A minibinder against transaldolase B

A tyrosine near the end of the target chain stood out at this site, offering both an aromatic face and a hydroxyl group beside a stretch of leucines and isoleucines. The target was transaldolase B from Gammaproteobacteria, possibly a single domain of it, and the binder was a 78-residue miniprotein. Every structure and outcome here reflects a computed picture of the interface, and none was measured at the bench.

Target sequence: MLFSFAQARACAEAGVYLISPFVGRILDWYKANGDKKEFAPHEDPGVVSVSEIYQYYKQHGYETVVMGASFRNVGEIIELAGCDRLTIAPALLKELAESEGALERKLSLYRAK

Starting binder sequence: RRLSASERNYITLQLIRVFAKASEEEGLPVASIVLSIDRDGDVRVEFSVDGGDNDEPGPRLRRELQRAARRILRELRA

Predicted structure:
């Protein structure tokens, strides 16, 4: 089930405790239905969608928990690690452990700001 | 004591790495994990195993995660 911004706003206004956008399924839809076959993590439509929802919730003081789920790649996880909760499959968990050097550099740059 | 969004991102990713290494060393048949960390650095980890309900890490792994979280928080504040 794809999860739209309008649905996310309605859930927050209704006081729903938790939403769980399926990040990789959004990506799958765009790959199957659009012209673009590859997306950088920051261009990934699943990442963009969930990031916009998360930022909207925090800007408006909503307490609804945002849980990123159904990730297709570690780039999606790296971009969305700061949300409230993550569900991560074992293969991606192992891949994250192996990529720690590149991850540390990116996060150090965020801290400097 | 409030963590920024980028600090939460960083510490969350580091804790994922700690859990991944420890779970592999223990041979846990993890199917997925759910991890969160609040602004005070309190860590909550749940994981599922093949064919089972959600579970929580044992005392040893939980202590390792909490120690890692507190160490990273001190490093971010230094």
């Amino acid at each position: 089930m794809l999860f739209s911004f309008a649905q996310a706003r309605a859930c927050a206004e209704a006081g729903v405790y938790l939403i769980s956008p399926f990040v990789g399924r959004i990506l799958d839809w765009y790959k199957a239905n659009g012209d673009k076959k590859e997306f950088a993590p920051h261009e990934d439509p699943g990442v963009v969608s969930v990031s916009e929802i998360y930022q909207y919730y925090k800007q408006h003081g909503y307490e609804t928990v945002v849980m990123g789920a159904s990730f297709r790649n570690v780039g999606e996880i790296i971009e969305l690690a700061g949300c409230d909760r993550l569900t991560i499959a074992p293969a991606l968990l192992k891949e994250l452990a192996e990529s720690e050097g590149a991850l540390e550099r990116k996060l150090s740059l965020y801290r400097a700001k | 004591r409030r963590l920024s969004a980028s600090e939460r991102n960083y510490i969350t990713l580091q804790l994922i790495r700690v859990f991944a290494k420890a779970s592999e060393e223990e041979g846990l048949p993890v199917a997925s994990i759910v991890l969160s960390i609040d602004r005070d650095g309190d860590v909550r980890v749940e994981f599922s195993v093949d064919g089972g309900d959600n579970d929580e890490p044992g005392p040893r792994l939980r202590r390792e995660l909490q120690r890692a979280a507190r160490r990273i928080l001190r490093e971010l504040r230094a």

In the starting model that tyrosine, Tyr110, lay against binder Ser6. Further along the binder's first helix, Leu13, Ile16, Phe19 and Ala20 covered a nonpolar target surface that included Ile78, Ile88, Leu93, Leu96 and Leu107. The binder's first strand paired with a target strand through backbone hydrogen bonding between binder Ile33 and target Ile88.

1. Changing alanine 5 to tyrosine, early in the binder's first helix, improved predicted binding. The alanine had made no lasting contact, whereas the tyrosine rested against target Tyr54 and Gly82 and hydrogen-bonded to the backbone of target Glu79. Binder Asn9 also gained a bond to that backbone. The larger side chain probably helped by reaching a surface too distant for a methyl group. This variant became the running best.

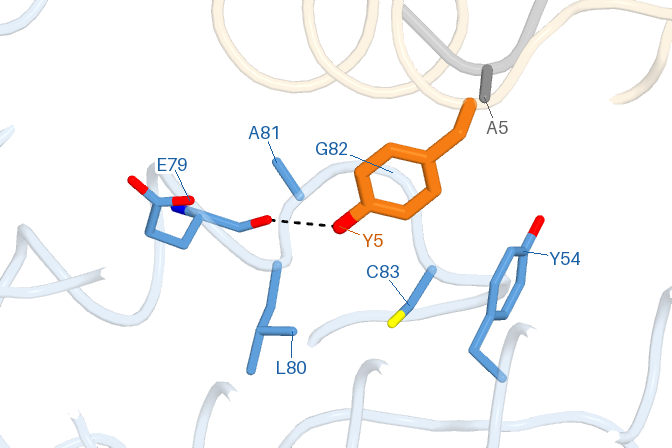
Alanine 5 to tyrosine, with the old side chain in gray, the new one in orange and target residues, including Tyr54, Glu79 and Gly82, in blue. Dashes in these pictures mark polar contacts in a single prediction; the text goes by what most predictions agree on, which may be fewer bonds.

2. The substitution of valine 34 to threonine, in the first strand, left predicted binding essentially unchanged. Valine had touched target Met67 and Arg85; threonine kept Arg85 and exchanged Met67 for a hydrogen bond to target Thr87. Elsewhere, binder Arg17 lost its salt bridge to target Glu100. Gains and losses may have balanced, and the running best kept its valine.

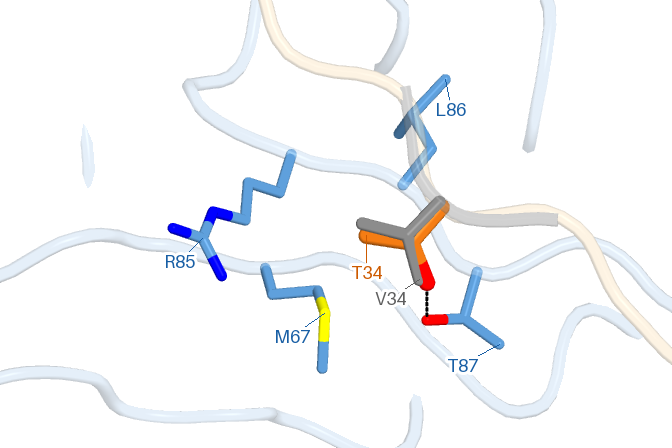
Valine 34 to threonine, beside target Met67, Arg85 and Thr87.

3. With serine 32 changed to glutamine, the design scored level with the running best. On the first strand, serine had only grazed target Thr87 and Ile88, while the longer glutamine settled against Thr87. The added contact apparently counted for little, and it was not carried forward.

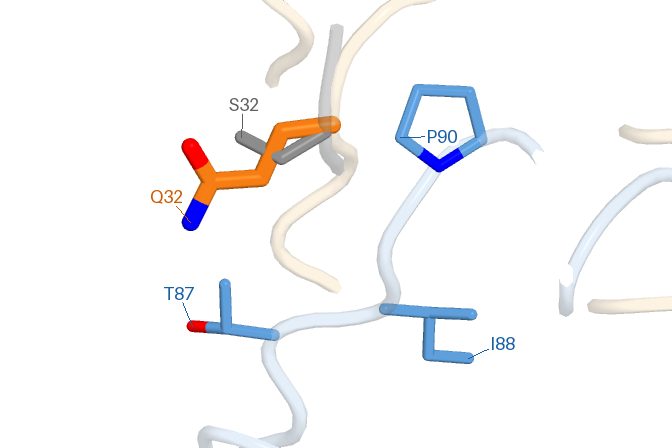
Serine 32 to glutamine, with target Thr87, Ile88 and Pro90.

4. Leucine 35 to isoleucine made no appreciable difference to predicted affinity. Either residue paired with target Leu86 through the backbone, an interaction that need not depend on side-chain shape. New contacts joined binder Glu24 to target Lys94 and binder Ser36 to target Arg85, while binder Asn9 and Arg17 lost their bonds to target Glu79 and Glu100, respectively. Leucine stayed.

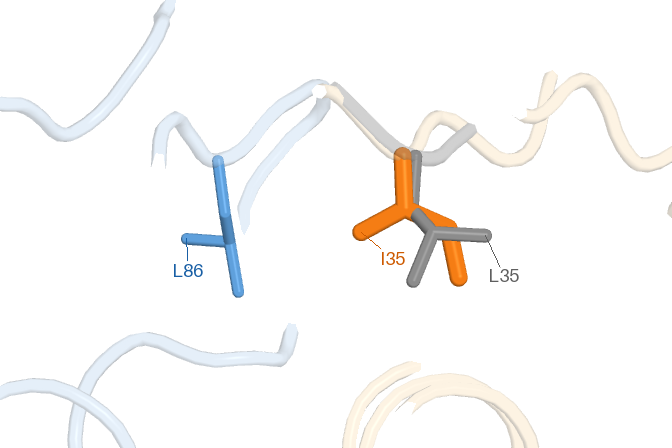
Leucine 35 to isoleucine, opposite target Leu86.

5. Isoleucine 16 to aspartate and phenylalanine 19 to valine, made together, were strongly disfavored by the calculation. From the first helix, the isoleucine had contacted target Ile88 and Leu96, and the phenylalanine had covered target Leu93. The variant could not be placed reliably on the target, so its contacts were unknown. Burying a carboxylate among hydrocarbon side chains is costly, and the smaller valine may have left Leu93 exposed, but the trial did not separate these effects. Both substitutions were discarded.

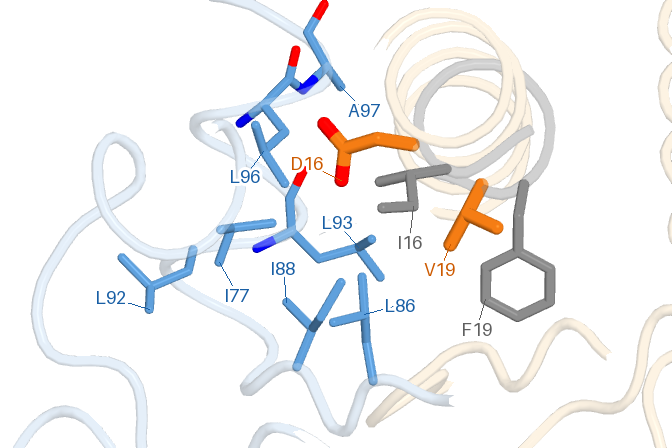
Isoleucine 16 to aspartate and phenylalanine 19 to valine, with the variant superimposed on the earlier design's pose near target Ile88, Leu93 and Leu96.

6. After arginine 17 was changed to lysine and arginine 44 to asparagine, predicted binding was much as before. On the first helix, lysine preserved the arginine's salt bridge to target Glu100 and its contact with Leu103, and also paired with target Glu104. Position 44, on the second strand, had no persistent partner in either form. Binder Glu24 gained a salt bridge to target Lys94, and binder Asn9 lost its bond to target Glu79. The extra ion pairs seemed to offer little, as is common near solvent, and neither substitution was kept.

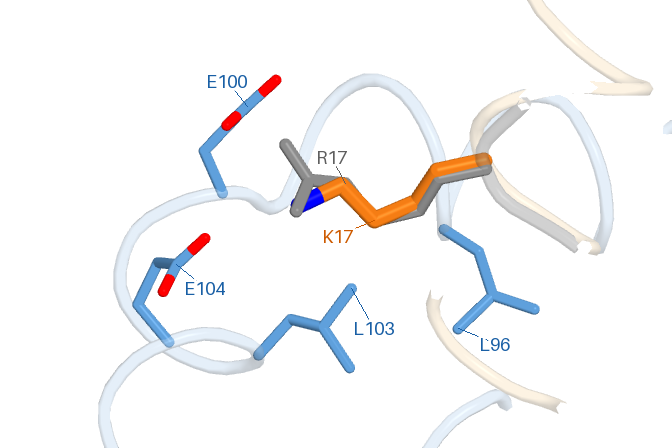
Arginine 17 to lysine, among target Glu100, Leu103 and Glu104.

7. A variant combining asparagine 9 to alanine with isoleucine 16 to leucine was predicted to bind more tightly. Alanine gave up the asparagine's hydrogen bonds to target Tyr110 and the backbone of Ile78 and Glu79, yet stayed against Ala81 and Tyr110. Leucine retained target Ile88 and Leu96 and added Leu93. Binder Tyr5 gained contact with target Leu80 and a bond to the Gly82 backbone, and binder Ser6 met target Lys113. Binder Arg17 lost its salt bridge to target Glu100, while binder Glu24 no longer sat near the like charge of target Glu98. A closer nonpolar fit along the helix may have outweighed the lost polar bonds, although neither substitution could be credited alone. Both entered the running best.

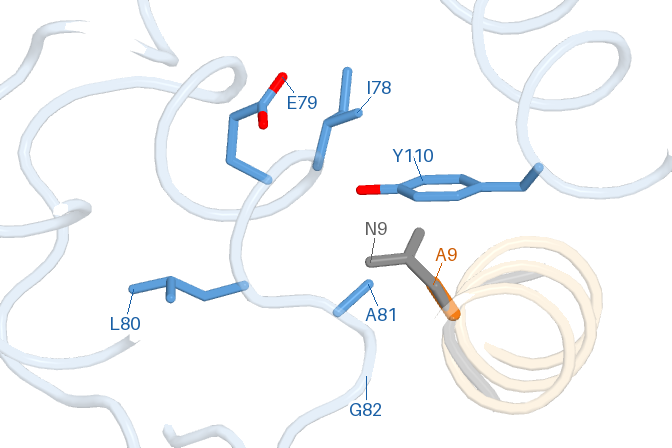
Asparagine 9 to alanine, with target Ile78, Glu79, Ala81 and Tyr110.

8. Lysine 21 to arginine was neither favored nor disfavored. Although this helix position had formed a salt bridge with target Glu100 in the starting design, the lysine had no stable contact in the running best, and arginine found none either. The lysine remained.

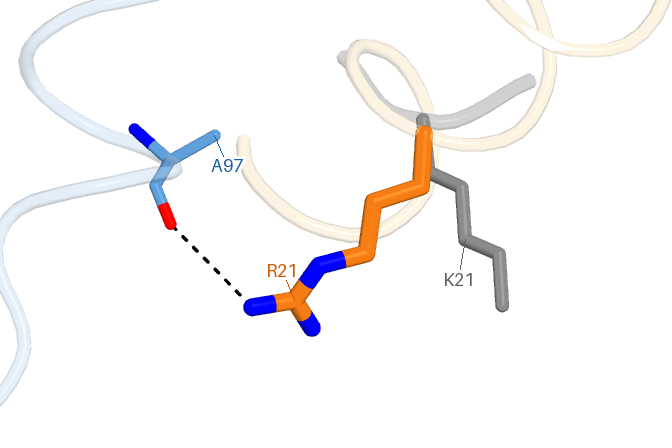
Lysine 21 to arginine, shown with target Ala97.

9. Serine 32 to glutamine, tried on the updated running best, again left predicted affinity about the same. As before, a glancing approach to target Thr87 and Ile88 became firmer contact with Thr87. Agreement across both backgrounds suggested that this contact mattered little, and serine was retained.

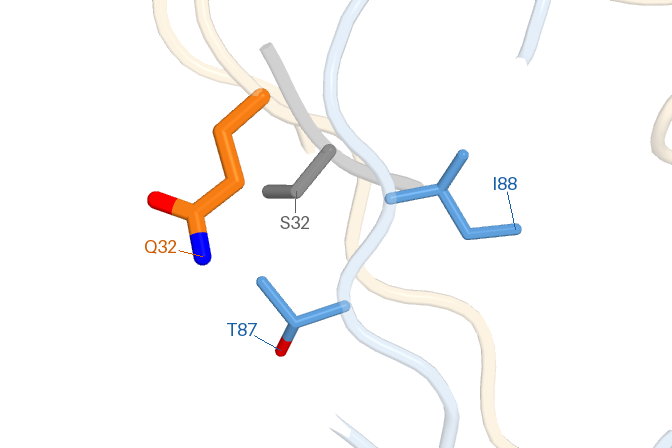
Serine 32 to glutamine near target Thr87 and Ile88, with the old binder superimposed on the new pose.

10. Changing arginine 8 to leucine and tyrosine 10 to isoleucine, both in the first helix, reduced predicted binding. Arginine had formed a salt bridge with target Asp84 and a hydrogen bond to the Gly82 backbone; leucine merely leaned on Gly82. Isoleucine kept the tyrosine's contacts with target Leu107 and Arg111 and added Tyr110. Binder Ser6 and Leu13 lost touch with target Lys113 and Leu96, respectively. Loss of the arginine's polar hold on the target loop was a plausible cause, but removal of the aromatic ring could also have contributed. The pair was dropped.

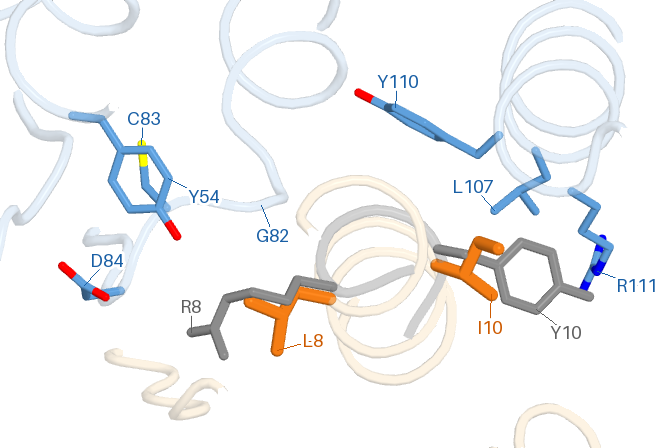
Arginine 8 to leucine and tyrosine 10 to isoleucine, with target Gly82, Asp84, Leu107, Tyr110 and Arg111.

11. Leucine 13 to isoleucine, together with glutamate 75 to methionine, scored on a par with the running best. In the middle of the first helix, isoleucine held on to target Ile78, Ala81, Leu107 and Tyr110 but no longer reached Leu96 or Leu103. On the second helix, methionine lay against target Arg111, replacing a hydrogen bond from the binder backbone. Binder Gln14 also lost contact with target Leu107. The interface seemed to tolerate this repacking, but neither substitution was adopted.

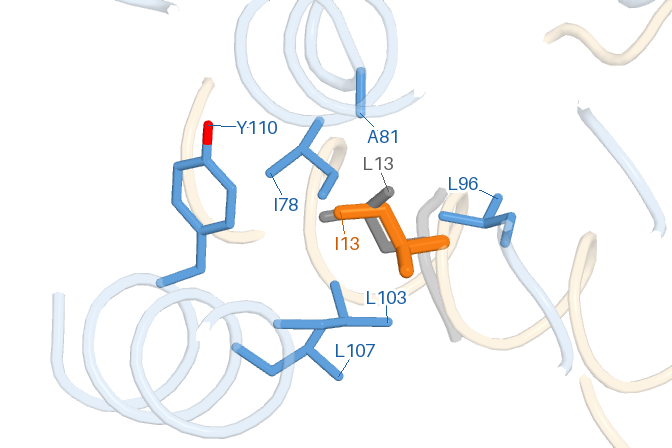
Leucine 13 to isoleucine, amid target Ile78, Ala81, Leu96, Leu103, Leu107 and Tyr110.

12. When tyrosine 10 was changed to phenylalanine, predicted binding was effectively unchanged. The ring still rested on target Leu107 and Arg111, and binder Glu24 picked up a salt bridge to target Lys94. The hydroxyl thus appeared dispensable in this background, though tyrosine remained in the running best.

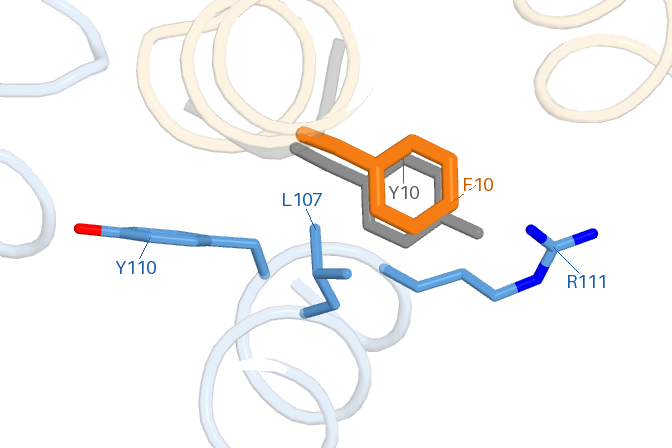
Tyrosine 10 to phenylalanine, beside target Leu107, Tyr110 and Arg111.

13. The pairing of leucine 16 to methionine with leucine 76 to isoleucine brought no clear shift in predicted affinity. Methionine kept target Ile88, Leu93 and Leu96 and extended to Ile77 and Leu86. Isoleucine firmed up a marginal contact between the second helix and target Arg111, and binder Tyr5 reached target Tyr110. The cost of ordering a flexible methionine may have offset the wider contact. The running best stood.

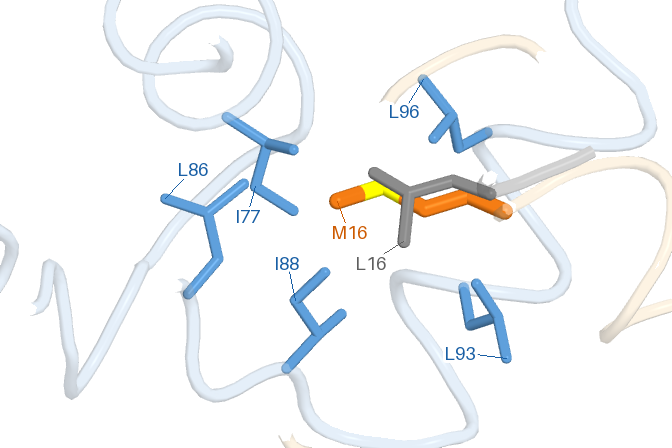
Leucine 16 to methionine, with target Ile77, Leu86, Ile88, Leu93 and Leu96.

14. With glutamine 14 changed to aspartate and leucine 76 to glutamate, the binder was predicted to bind far more weakly. Aspartate lost the glutamine's contact with target Leu107, while glutamate, like leucine before it, only brushed target Arg111. Binder Leu13 parted from target Leu96, and binder Arg44 came near the like charge of target Arg85. The new carboxylates may have been poorly accommodated beside the nonpolar surface, but these modest contact changes did not fully explain so large a decline. Neither was carried forward.

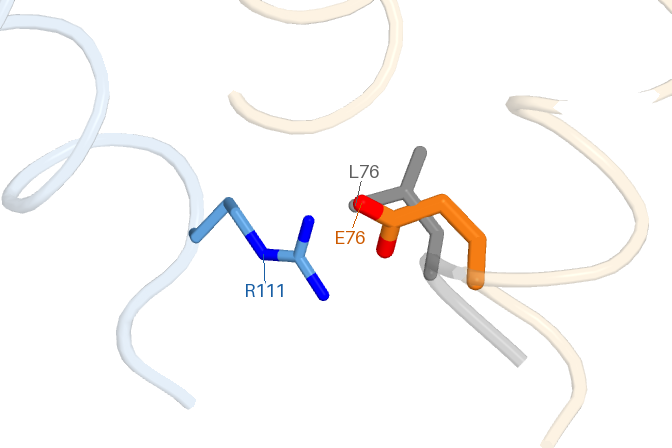
Leucine 76 to glutamate, near target Arg111.

15. Tyrosine 10 to phenylalanine and leucine 13 to isoleucine, now combined, left predicted binding roughly where it had been. Phenylalanine added target Tyr110 to the existing contacts with Leu107 and Arg111, while isoleucine again fell short of target Leu96 and Leu103. The result supported a tolerance for conservative nonpolar replacements at both positions, and the running best was not altered.

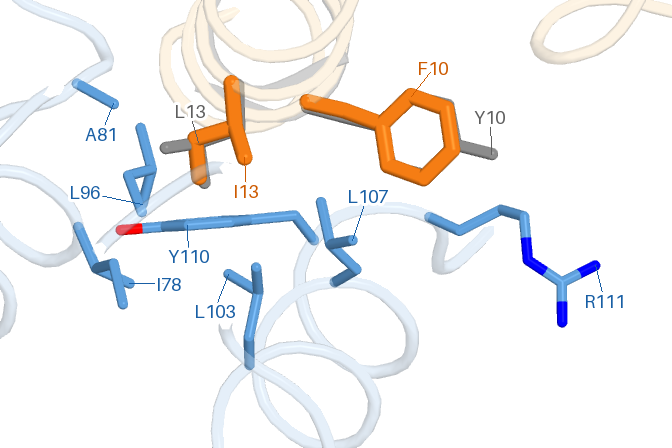
Leucine 13 to isoleucine and tyrosine 10 to phenylalanine, with target Leu96, Leu103, Leu107, Tyr110 and Arg111.

16. Valine 34 to threonine with isoleucine 37 to leucine, both in the first strand, scored above the running best. Valine had by now only skimmed target Arg85, whereas threonine lay against it and hydrogen-bonded to target Thr87. Leucine made faint contact with target Asp84, where isoleucine had had no regular partner. Binder Tyr5 also met target Tyr110, and binder Tyr10 hydrogen-bonded to target Arg111. Threonine suits a strand with polar neighbors, but alone it had been neutral in trial 2, so the gain probably depended on Leu37 or on the substitutions adopted in between. Both were kept.

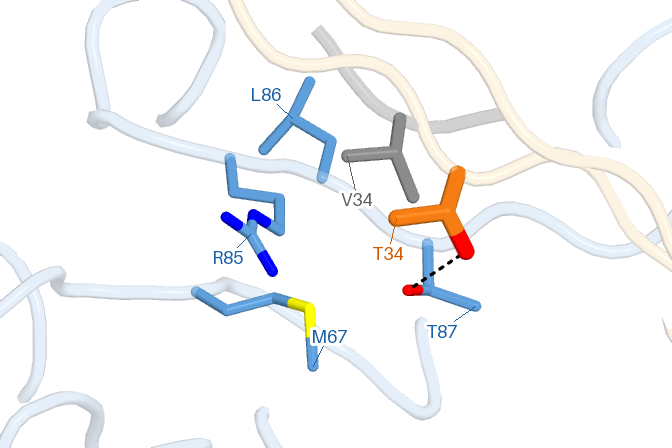
Valine 34 to threonine near target Met67, Arg85 and Thr87, with the old binder superimposed on the new pose.

17. On changing alanine 9 to aspartate and glutamate 24 to aspartate, predicted affinity was much lower. Binder Asp9 stayed against target Tyr110 and hydrogen-bonded to it and to the Gly82 backbone, but lost the alanine's contact with Ala81. Further along the helix, binder Asp24 formed a salt bridge with target Lys94, where glutamate had made no lasting contact. Binder Tyr5 lost its bond to target Gly82 and its contact with Tyr110, and binder Leu76 drew away from target Arg111. Stripping water from a charge at position 9 may have cost more than the new bonds repaid, although that substitution was not tested alone. The pair was set aside.

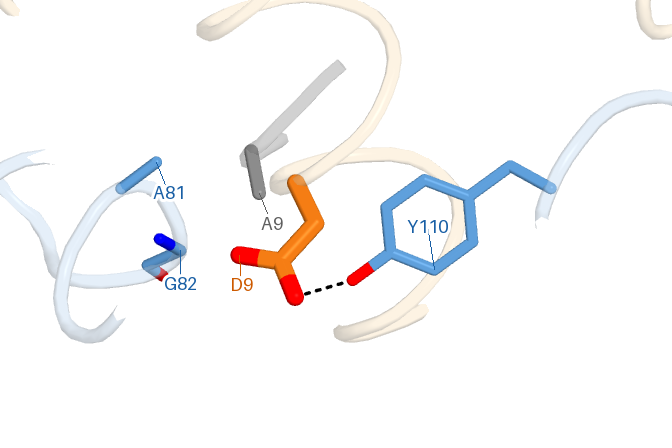
Alanine 9 to aspartate, with target Ala81, Gly82 and Tyr110.

The best design overall came from trial 16. It carried alanine 5 to tyrosine, asparagine 9 to alanine, isoleucine 16 to leucine, valine 34 to threonine and isoleucine 37 to leucine. It scored far above the starting design, and its interface was predicted with confidence.

Final binder sequence: RRLSYSERAYITLQLLRVFAKASEEEGLPVASITLSLDRDGDVRVEFSVDGGDNDEPGPRLRRELQRAARRILRELRA

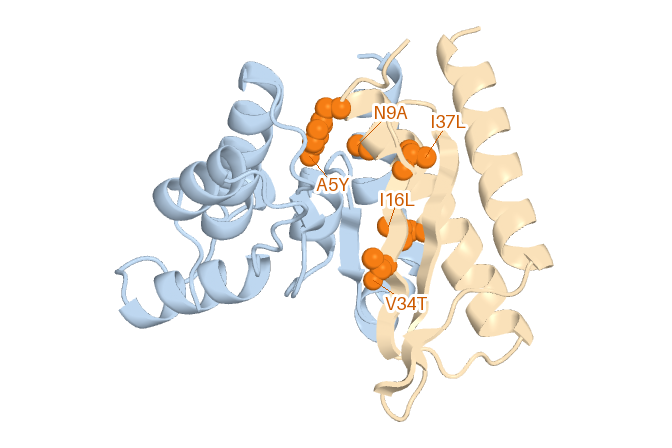
The whole final complex, with the target in pale blue, the binder in pale orange and the side chains that differ from the start as orange spheres.

Against this target, the predictions favored a helix with a nonpolar face, anchored at one end by a tyrosine at binder position 5 that reached target Tyr54 and the backbone of Glu79 and Gly82. That tyrosine was the only substitution to improve predicted binding by itself. The favored face had a small alanine at 9 against target Ala81 and Tyr110, an aromatic ring at 10, leucine or isoleucine at 13, and leucine or methionine at 16, with binder Phe19 over target Leu93. At its edge, binder Arg8 supplied hydrogen bonds to the target loop from Gly82 to Asp84.

Beside the helix, the favored design paired the backbone of binder positions 33 and 35 with target Ile88 and Leu86, and combined threonine at 34 with leucine at 37. Extra peripheral salt bridges and a longer side chain at 32 brought no evident predicted benefit. The calculations argued most strongly against new acidic residues on or beside the nonpolar face: every large decline involved an aspartate at binder position 9, 14 or 16, though always alongside a second substitution.